The target is Cyclase.

Target sequence: MTVEFERRTTLPTTPERAFDVSLDVDLHLESFKDSEESIVGGVTSGEMALGDTVTWRARHFGIWWTMTSTITEYERPHRFVDEQKKGPFKSFRHVHVFESLDDGSTLMIDSVEFAAPLGVLGRIAEKVALERYLPRLIELRNAELTRFFASPGGAA

Starting nanobody sequence: EVQLVESGGGLVQPGRSLTLSCAASGFTVSRYEMGWYRQAPGKQRELVAAIHRDSTEYADSVKGRFTISRDNAKNSIYLQMNSLRPEDTALYYCARRSHYRGGEYYVWGQGTQVTVSS

Folding the sequences together gives this model.
């Protein structure tokens, strides 16, 4: 059974910058400093492109998870897709779309589709927890992007 | 360790050409916006040319005379400077544009001097 969800975020930047920064591994590594997440393989710095992989390791629900994602579709600055190549899901696909808005900002649309493996997440409670948790992770990532573009910042 | 090492500067006569090179180590140049900047005595550092993915950008003062390029196999960028003028005299820097949670910053090389004089 495949679960789908979508999130829409307005970013105060151009589609080109939103697209490029969304693929920037350096920013994601900075965001991981406050969590138990790290990159253990693939692209370790800079912007990803078509066919690139990243393998990251994170702790969720008291368990260490490892996932290799790959960029399977790439149409700058409008759209890219990352998919699980290897990891805990039966399948995982994340479509990123960037649309210009009339005021010069960008609508970023995240569409996520996943299927959990049978037997690992076979209980309804575990499935419901995953279905609530993944959208929250996307929302947190998108808040980081919003914060990046809202201000260059400095020593706050 | 991230490093940028510029070379190819020198003293040349007006109207001549030079090629600047910037060898990068500790990162892959094609995964970043890279550029050449220059600083003349008593002036602010200014963008000369930038390359990012398939796009290039040039300062108006150098359009048609200078060309930025990238060689991924050598992990390097270049600046071909043609029809040099005395006002092109400056210390030329290679730079990488970088992102972090607080915004953007640049990693700089040490610079290479270009002097255009009769």
């Amino acid at each position: 059974m495949t679960v789908e969800f979508e999130r829409r975020t307005t970013l105060p930047t151009t589609p080109e910058r939103a697209f490029d920064v969304s693929l920037d591994v350096d920013l994601h590594l900075e965001s991981f400093k406050d969590s138990e997440e790290s990159i253990v393989g693939g692209v370790t710095s800079g912007e990803m492109a078509l066919g690139d992989t990243v393998t990251w390791r994170a702790r969720h629900f008291g368990i260490w998870w490892t996932m290799t994602s790959t960029i399977t579709e790439y149409e700058r600055p409008h759209r890219f897709v990352d998919e699980q190549k290897k990891g805990p899901f039966k399948s995982f696909r994340h479509v990123h779309v960037f649309e210009s808005l009339d005021d010069g900002s960008t609508l970023m649309i995240d569409s996520v589709e996943f299927a959990a493996p049978l037997g690992v997440l076979g209980r309804i409670a575990e499935k419901v927890a995953l279905e609530r948790y993944l959208p929250r992770l996307i929302e947190l990532r998108n808040a980081e992007l919003t914060r990046f573009f809202a201000s260059p910042g400095g020593a706050a | 360790e991230v490093q940028l090492v510029e070379s190819g500067g020198g003293l040349v006569q007006p109207g001549r050409s030079l090629t600047l090179s910037c060898a990068a180590s500790g990162f892959t140049v094609s995964r970043y916006e890279m550029g050449w900047y220059r600083q003349a005595p008593g002036k602010q550092r200014e963008l000369v040319a930038a390359i990012h993915r398939d796009s290039t950008e040039y300062a108006d003062s150098v359009k048609g005379r200078f060309t930025i390029s990238r060689d991924n196999a050598k992990n390097s960028i270049y600046l071909q400077m043609n029809s040099l003028r005395p006002e092109d005299t400056a210390l030329y820097y290679c730079a990488r544009r970088s992102h972090y949670r607080g915004g953007e910053y640049y990693v700089w090389g040490q610079g290479t001097q270009v002097t255009v004089s009769s």

All structures and binding effects described here are computed, not measured.

## Design 1: p.Tyr32Thr

With p.Tyr32Thr in place, predicted binding falls sharply. In the starting binder, Tyr32 of CDR1 lies against the target loop at Ser45 and Gly46, and it hydrogen bonds to the target's Asp26, Ser45 and Gly46 backbone. Threonine keeps a hydroxyl but makes no lasting contact, probably because it is too short to reach these partners. The starting binder remains the parent, the best design so far and the base for the next mutation.

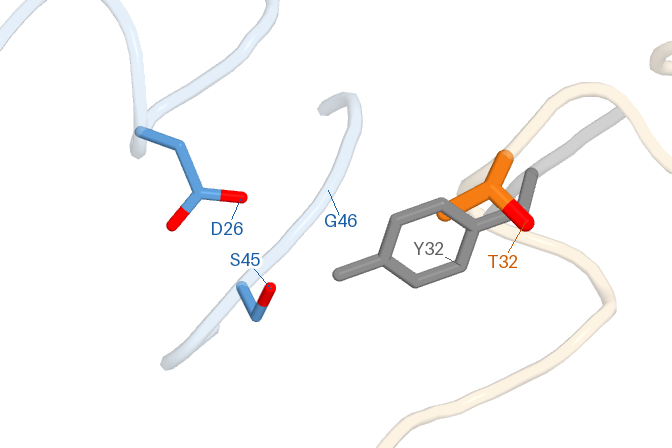
The p.Tyr32Thr site, with the old side chain in gray, the new one in orange, and target residues Asp26, Ser45 and Gly46 in blue. Here and below, any dashes link polar atoms that lie close in one sampled model; only those that persist from model to model count as bonds in the text.

## Design 2: p.Arg31Lys

With p.Arg31Lys, the binder's modelled hold on the target loosens greatly. Arg31 of CDR1 rests on the target's Val43 and Gly46, forms a salt bridge with Asp52, and hydrogen bonds to the Glu47 backbone through both its own backbone and its side chain. With lysine, the binder cannot be placed reliably on the target. Positive charge alone seems insufficient, perhaps because lysine lacks arginine's flat, hydrogen-bond-rich guanidinium group.

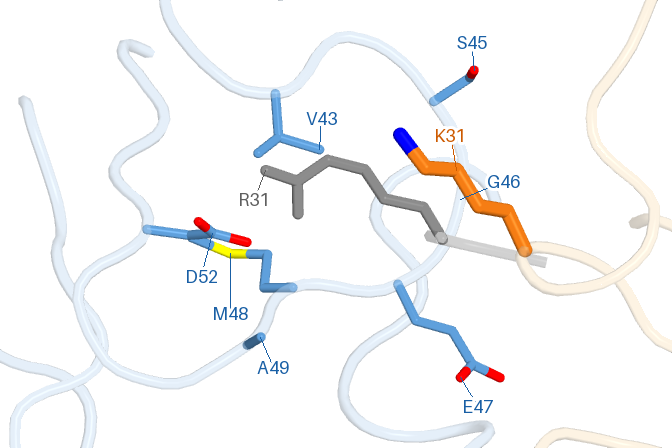
The p.Arg31Lys site, with target residues including Val43, Gly46, Glu47 and Asp52.

## Design 3: p.Arg31Tyr

Relative to the parent, p.Arg31Tyr is predicted to make the nanobody a much poorer binder. A tyrosine ring could in principle cover the target's Val43 and Gly46, but it has no positive charge to pair with Asp52. The binding geometry is again uncertain, so the new contacts are unknown. Taken with the lysine result, this suggests that the site needs both the shape and the charge of Arg31, which stays.

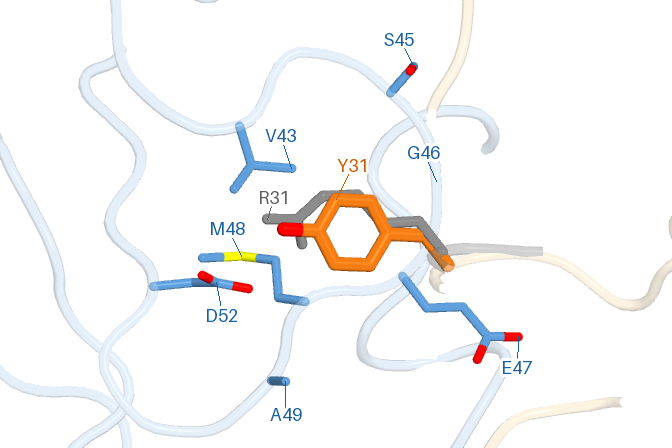
The p.Arg31Tyr variant laid onto the parent's pose, near target residues Val43, Gly46, Glu47 and Asp52.

## Design 4: p.Tyr100Ser

Applied to the parent, p.Tyr100Ser yields a tighter predicted binder. Tyr100 of CDR3 leans on Glu30 in a target helix, whereas serine only grazes the target's Leu27, Glu30 and Phe148. Elsewhere, the binder's His52 gains packing against target Glu47. A side chain can make contact and still be a burden, and removing this ring may let the binder settle more comfortably. This design becomes the parent.

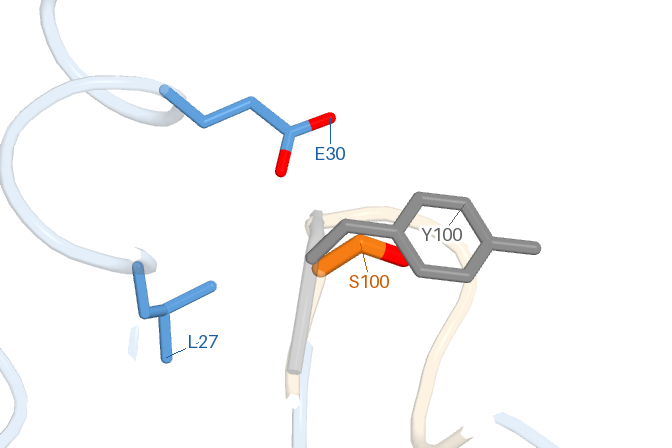
The p.Tyr100Ser site, with target residues Leu27 and Glu30.

## Design 5: p.Tyr32Thr with Ser100

Were the new parent to take on p.Tyr32Thr, the expected result would be a large loss of binding. The tyrosine's packing and hydrogen bonds with the target's Asp26, Ser45 and Gly46 vanish, as does a backbone hydrogen bond between binder Glu104 and target Gly153. Binder Arg96 picks up a salt bridge to Asp26, and binder His99 settles against target Asp24, but these evidently do not compensate. Tyr32 is kept.

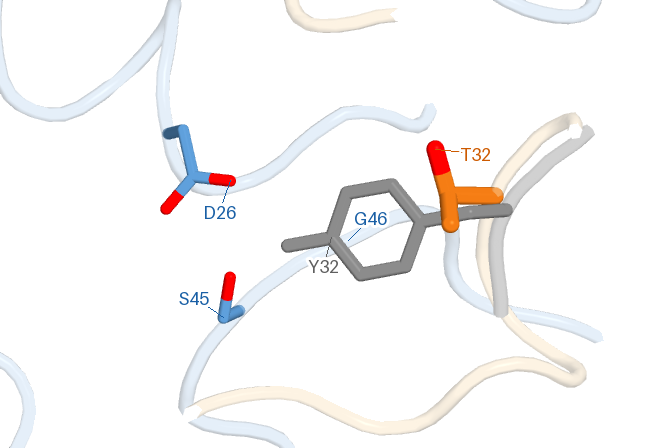
The p.Tyr32Thr site, with target residues Asp26, Ser45 and Gly46.

## Design 6: p.Ser100Phe

Carrying p.Ser100Phe, the nanobody is predicted to bind worse than the parent. Phenylalanine restores ring packing against target Glu30, but the backbone of binder Arg101 loses its hydrogen bond to that same glutamate. The backbone link from binder Glu104 to target Gly153 also goes. Since tyrosine and phenylalanine both trail serine, aromatic bulk is a likelier problem than the tyrosine hydroxyl. Ser100 stays.

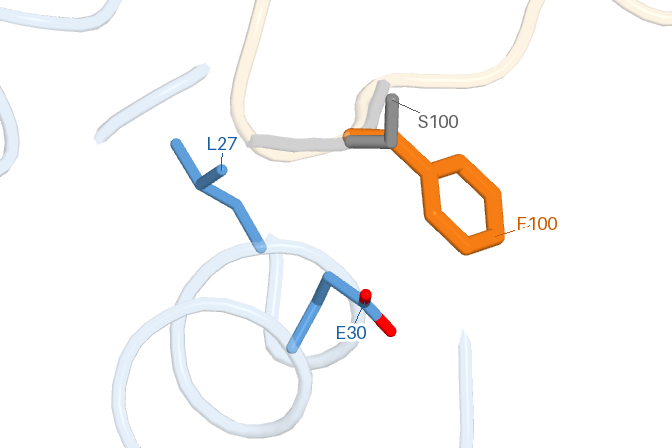
The p.Ser100Phe site, with target residues Leu27 and Glu30.

## Design 7: p.Ser100Pro

With p.Ser100Pro in place, computed binding falls steeply. Proline only brushes target Phe148, and the damage appears mostly at nearby binder residues. Hydrogen bonds disappear between His99 and target Asp24, between the Arg101 backbone and target Glu30, and between the backbones of Glu104 and target Gly153. Proline restricts the main chain and has no amide hydrogen, so it plausibly distorts CDR3. The parent is unchanged.

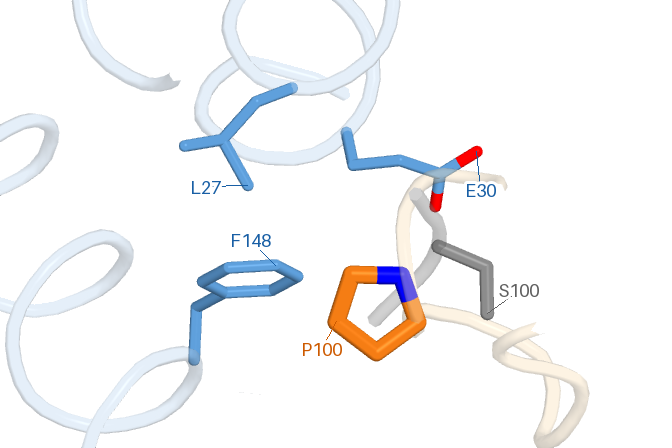
The p.Ser100Pro site, with target residues Leu27, Glu30 and Phe148.

## Design 8: p.His52Tyr

With p.His52Tyr, the binder's predicted hold on the target loosens severely. His52 of CDR2 sits against the target's acidic Asp20 and Glu47 and hydrogen bonds to the latter. The longer tyrosine may not fit where the compact imidazole does, although the variant gives no trustworthy bound arrangement in which to check this. His52 is retained.

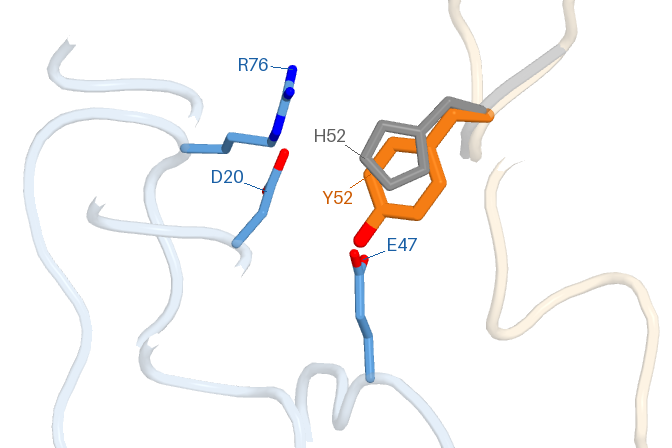
The p.His52Tyr variant laid onto the parent's pose, with target residues Asp20, Glu47 and Arg76.

## Design 9: p.Glu33Arg

Relative to the parent, p.Glu33Arg makes the nanobody a better predicted binder. Neither residue at this CDR1 position touches the target consistently, and the backbone bond from binder Glu104 to target Gly153 is lost, so contacts do not explain the gain. One possibility is longer-range electrostatics, since replacing a negative charge with a positive one should suit a target surface bearing Asp20, Asp24, Asp26 and Glu47. Arg33 joins Ser100 in the new parent.

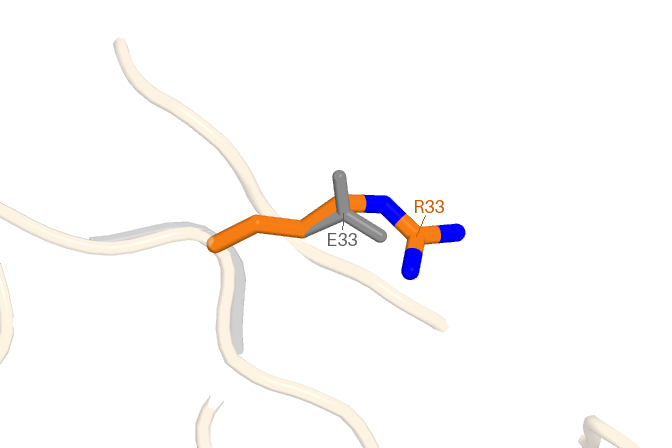
The p.Glu33Arg site, with no target residue close enough to be drawn.

## Design 10: p.Tyr32His

Applied to this parent, p.Tyr32His yields a looser modelled binder. Histidine still lies against target Gly46, but it gives up the packing with Asp26 and Ser45 and all of the tyrosine's hydrogen bonds. Binder His99 gains contact with target Asp24. A smaller ring appears to do only part of the job, which probably requires tyrosine's reach and hydroxyl together. The mutation is dropped.

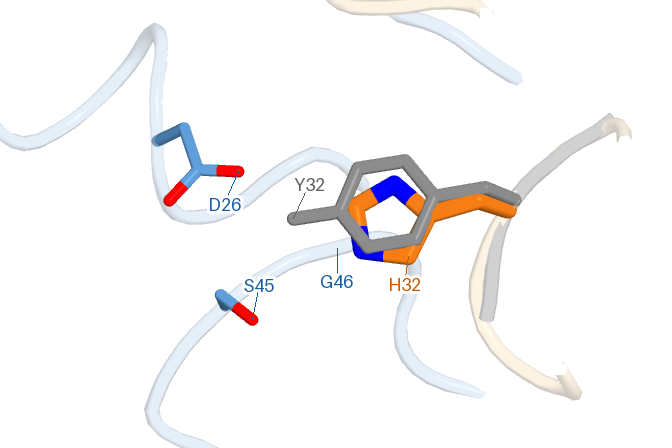
The p.Tyr32His site, with target residues Asp26, Ser45 and Gly46.

## Design 11: p.Ser100Pro with Arg33

Were the current parent to take on p.Ser100Pro, the predicted result would again be a large loss of binding. Like serine, proline here merely skims the target's Leu27, Glu30 and Phe148. Binder Arg101 loses the hydrogen bond from its backbone to Glu30 and bonds to the Glu30 backbone instead. It also moves away from target Arg147, while binder Arg53 comes to rest on target Arg76. The rearrangement again suggests that CDR3 accommodates proline poorly here, and Ser100 stays.

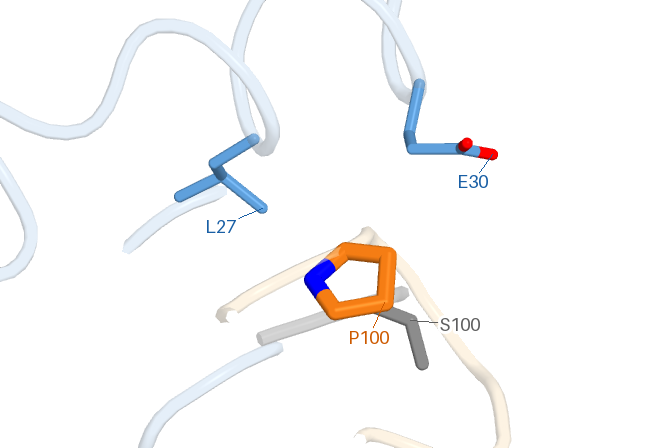
The p.Ser100Pro site, with target residues Leu27 and Glu30.

## Design 12: p.His99Tyr

Carrying p.His99Tyr, the nanobody is expected to bind about as well as the parent. His99 of CDR3 touches the target's hydrophobic Val21 and Phe148 and hydrogen bonds to Asp24. Tyrosine keeps the hydrophobic contacts and replaces the hydrogen bond with packing against Asp24. Binder Arg53 shifts its packing from target Glu47 to Arg76, and binder Glu104 regains its backbone bond to target Gly153. Gains and losses seem to cancel, and the parent keeps His99.

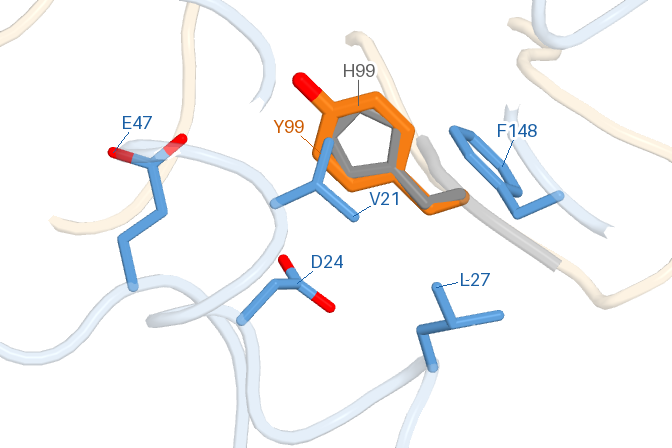
The p.His99Tyr site, with target residues including Val21, Asp24 and Phe148.

## Design 13: p.Glu104Val

With p.Glu104Val in place, predicted binding rises. Glu104 of CDR3 forms a salt bridge with target Arg17. Valine gives this up, lies against target Gly153 and makes a backbone-to-backbone hydrogen bond with target Pro152. Binder Arg53 gains packing against target Arg76, while binder His99 loses its contact with target Val21.

Exposed salt bridges often contribute little, because water already solvates both charges well. A beta-branched valine may offer more by favoring an extended backbone that pairs with the target's C-terminal loop. Val104 is carried forward with Arg33 and Ser100.

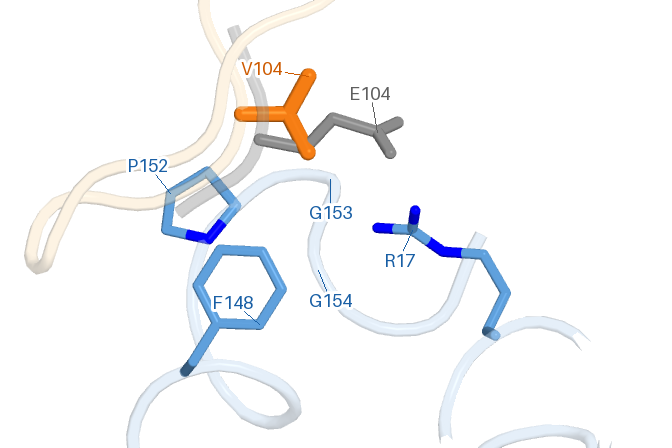
The p.Glu104Val site, with target residues including Arg17, Pro152 and Gly153.

## Design 14: p.Tyr105Val

With p.Tyr105Val, the binder's computed hold on the target loosens drastically. Tyr105 of CDR3 has no persistent contact with the target, yet the valine variant has no dependable placement on it. Direct contacts cannot account for this. The tyrosine may support the shape of CDR3 from within the nanobody, and it remains in the parent.

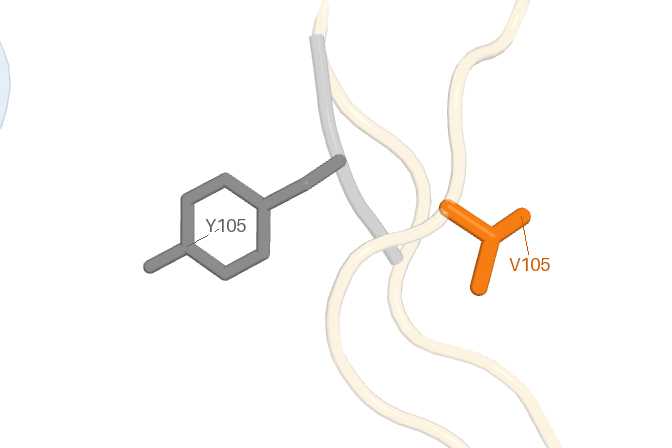
The p.Tyr105Val variant laid onto the parent's pose, with no target residue close enough to be drawn.

## Design 15: p.His99Phe

Relative to the parent, p.His99Phe makes the nanobody a poorer predicted binder. In this parent, His99 hydrogen bonds to the target's Arg17 and Asp24 and rests on Phe148. Phenylalanine contacts Val21, Asp24 and Phe148, but its ring cannot make those bonds.

Other binder residues shift as well. Val104 moves its backbone bond from target Pro152 to Gly153 and loses its packing there, and His52 lifts off target Asp20. Arg53 gains packing against target Tyr74, and Arg97 gains a salt bridge with target Glu47. Since tyrosine is tolerated at position 99, a polar group on the ring may matter, though that comparison involves a different parent. His99 stays.

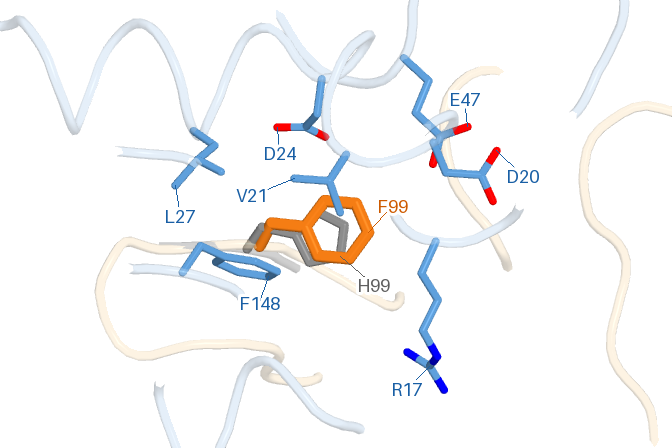
The p.His99Phe site, with target residues including Arg17, Val21, Asp24 and Phe148.

## What the target wants from a binder

The best overall is design 13, p.Glu33Arg+p.Tyr100Ser+p.Glu104Val. It is predicted to bind far better than the starting nanobody, and its interface is modelled with confidence.

Final sequence: EVQLVESGGGLVQPGRSLTLSCAASGFTVSRYRMGWYRQAPGKQRELVAAIHRDSTEYADSVKGRFTISRDNAKNSIYLQMNSLRPEDTALYYCARRSHSRGGVYYVWGQGTQVTVSS

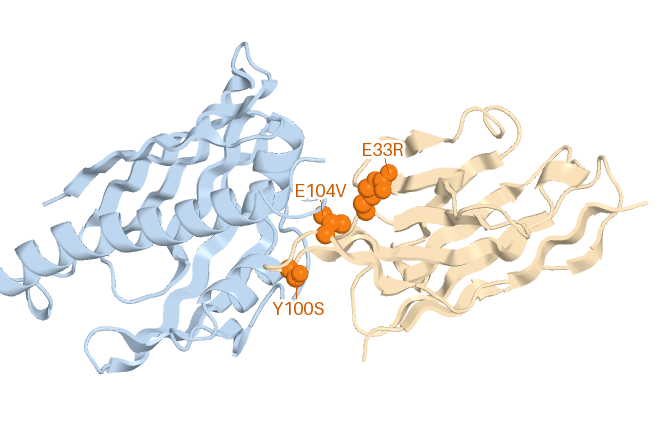
The whole final complex, with the target in pale blue, the binder in pale orange, and the side chains changed by p.Glu33Arg+p.Tyr100Ser+p.Glu104Val as orange spheres.

The predictions favor a binder that meets this largely acidic surface with positive charges and well-placed hydrogen bonds. In CDR1, they favor Arg31 and Tyr32, which grip the target loop around Gly46 and reach Asp52 and Asp26, respectively. Arginine is also preferred to glutamate at position 33, despite having no steady contact. In CDR2, the compact His52 and the positive Arg53 engage the target's Asp20 and Glu47.

In CDR3, the predictions favor a polar ring at position 99, a small serine at 100, and valine at 104 beside the target's Pro152 and Gly153. Binder Arg101 links the target's Glu30 and Glu144, although its role, like that of Arg53, is inferred from contacts alone.

The changes to avoid, by these predictions, are lysine or tyrosine at binder position 31, threonine or histidine at 32, tyrosine at 52, phenylalanine at 99, and proline or a bulky aromatic ring at 100. Valine at 105 is strongly disfavored too, so a residue without target contacts is not necessarily free to change.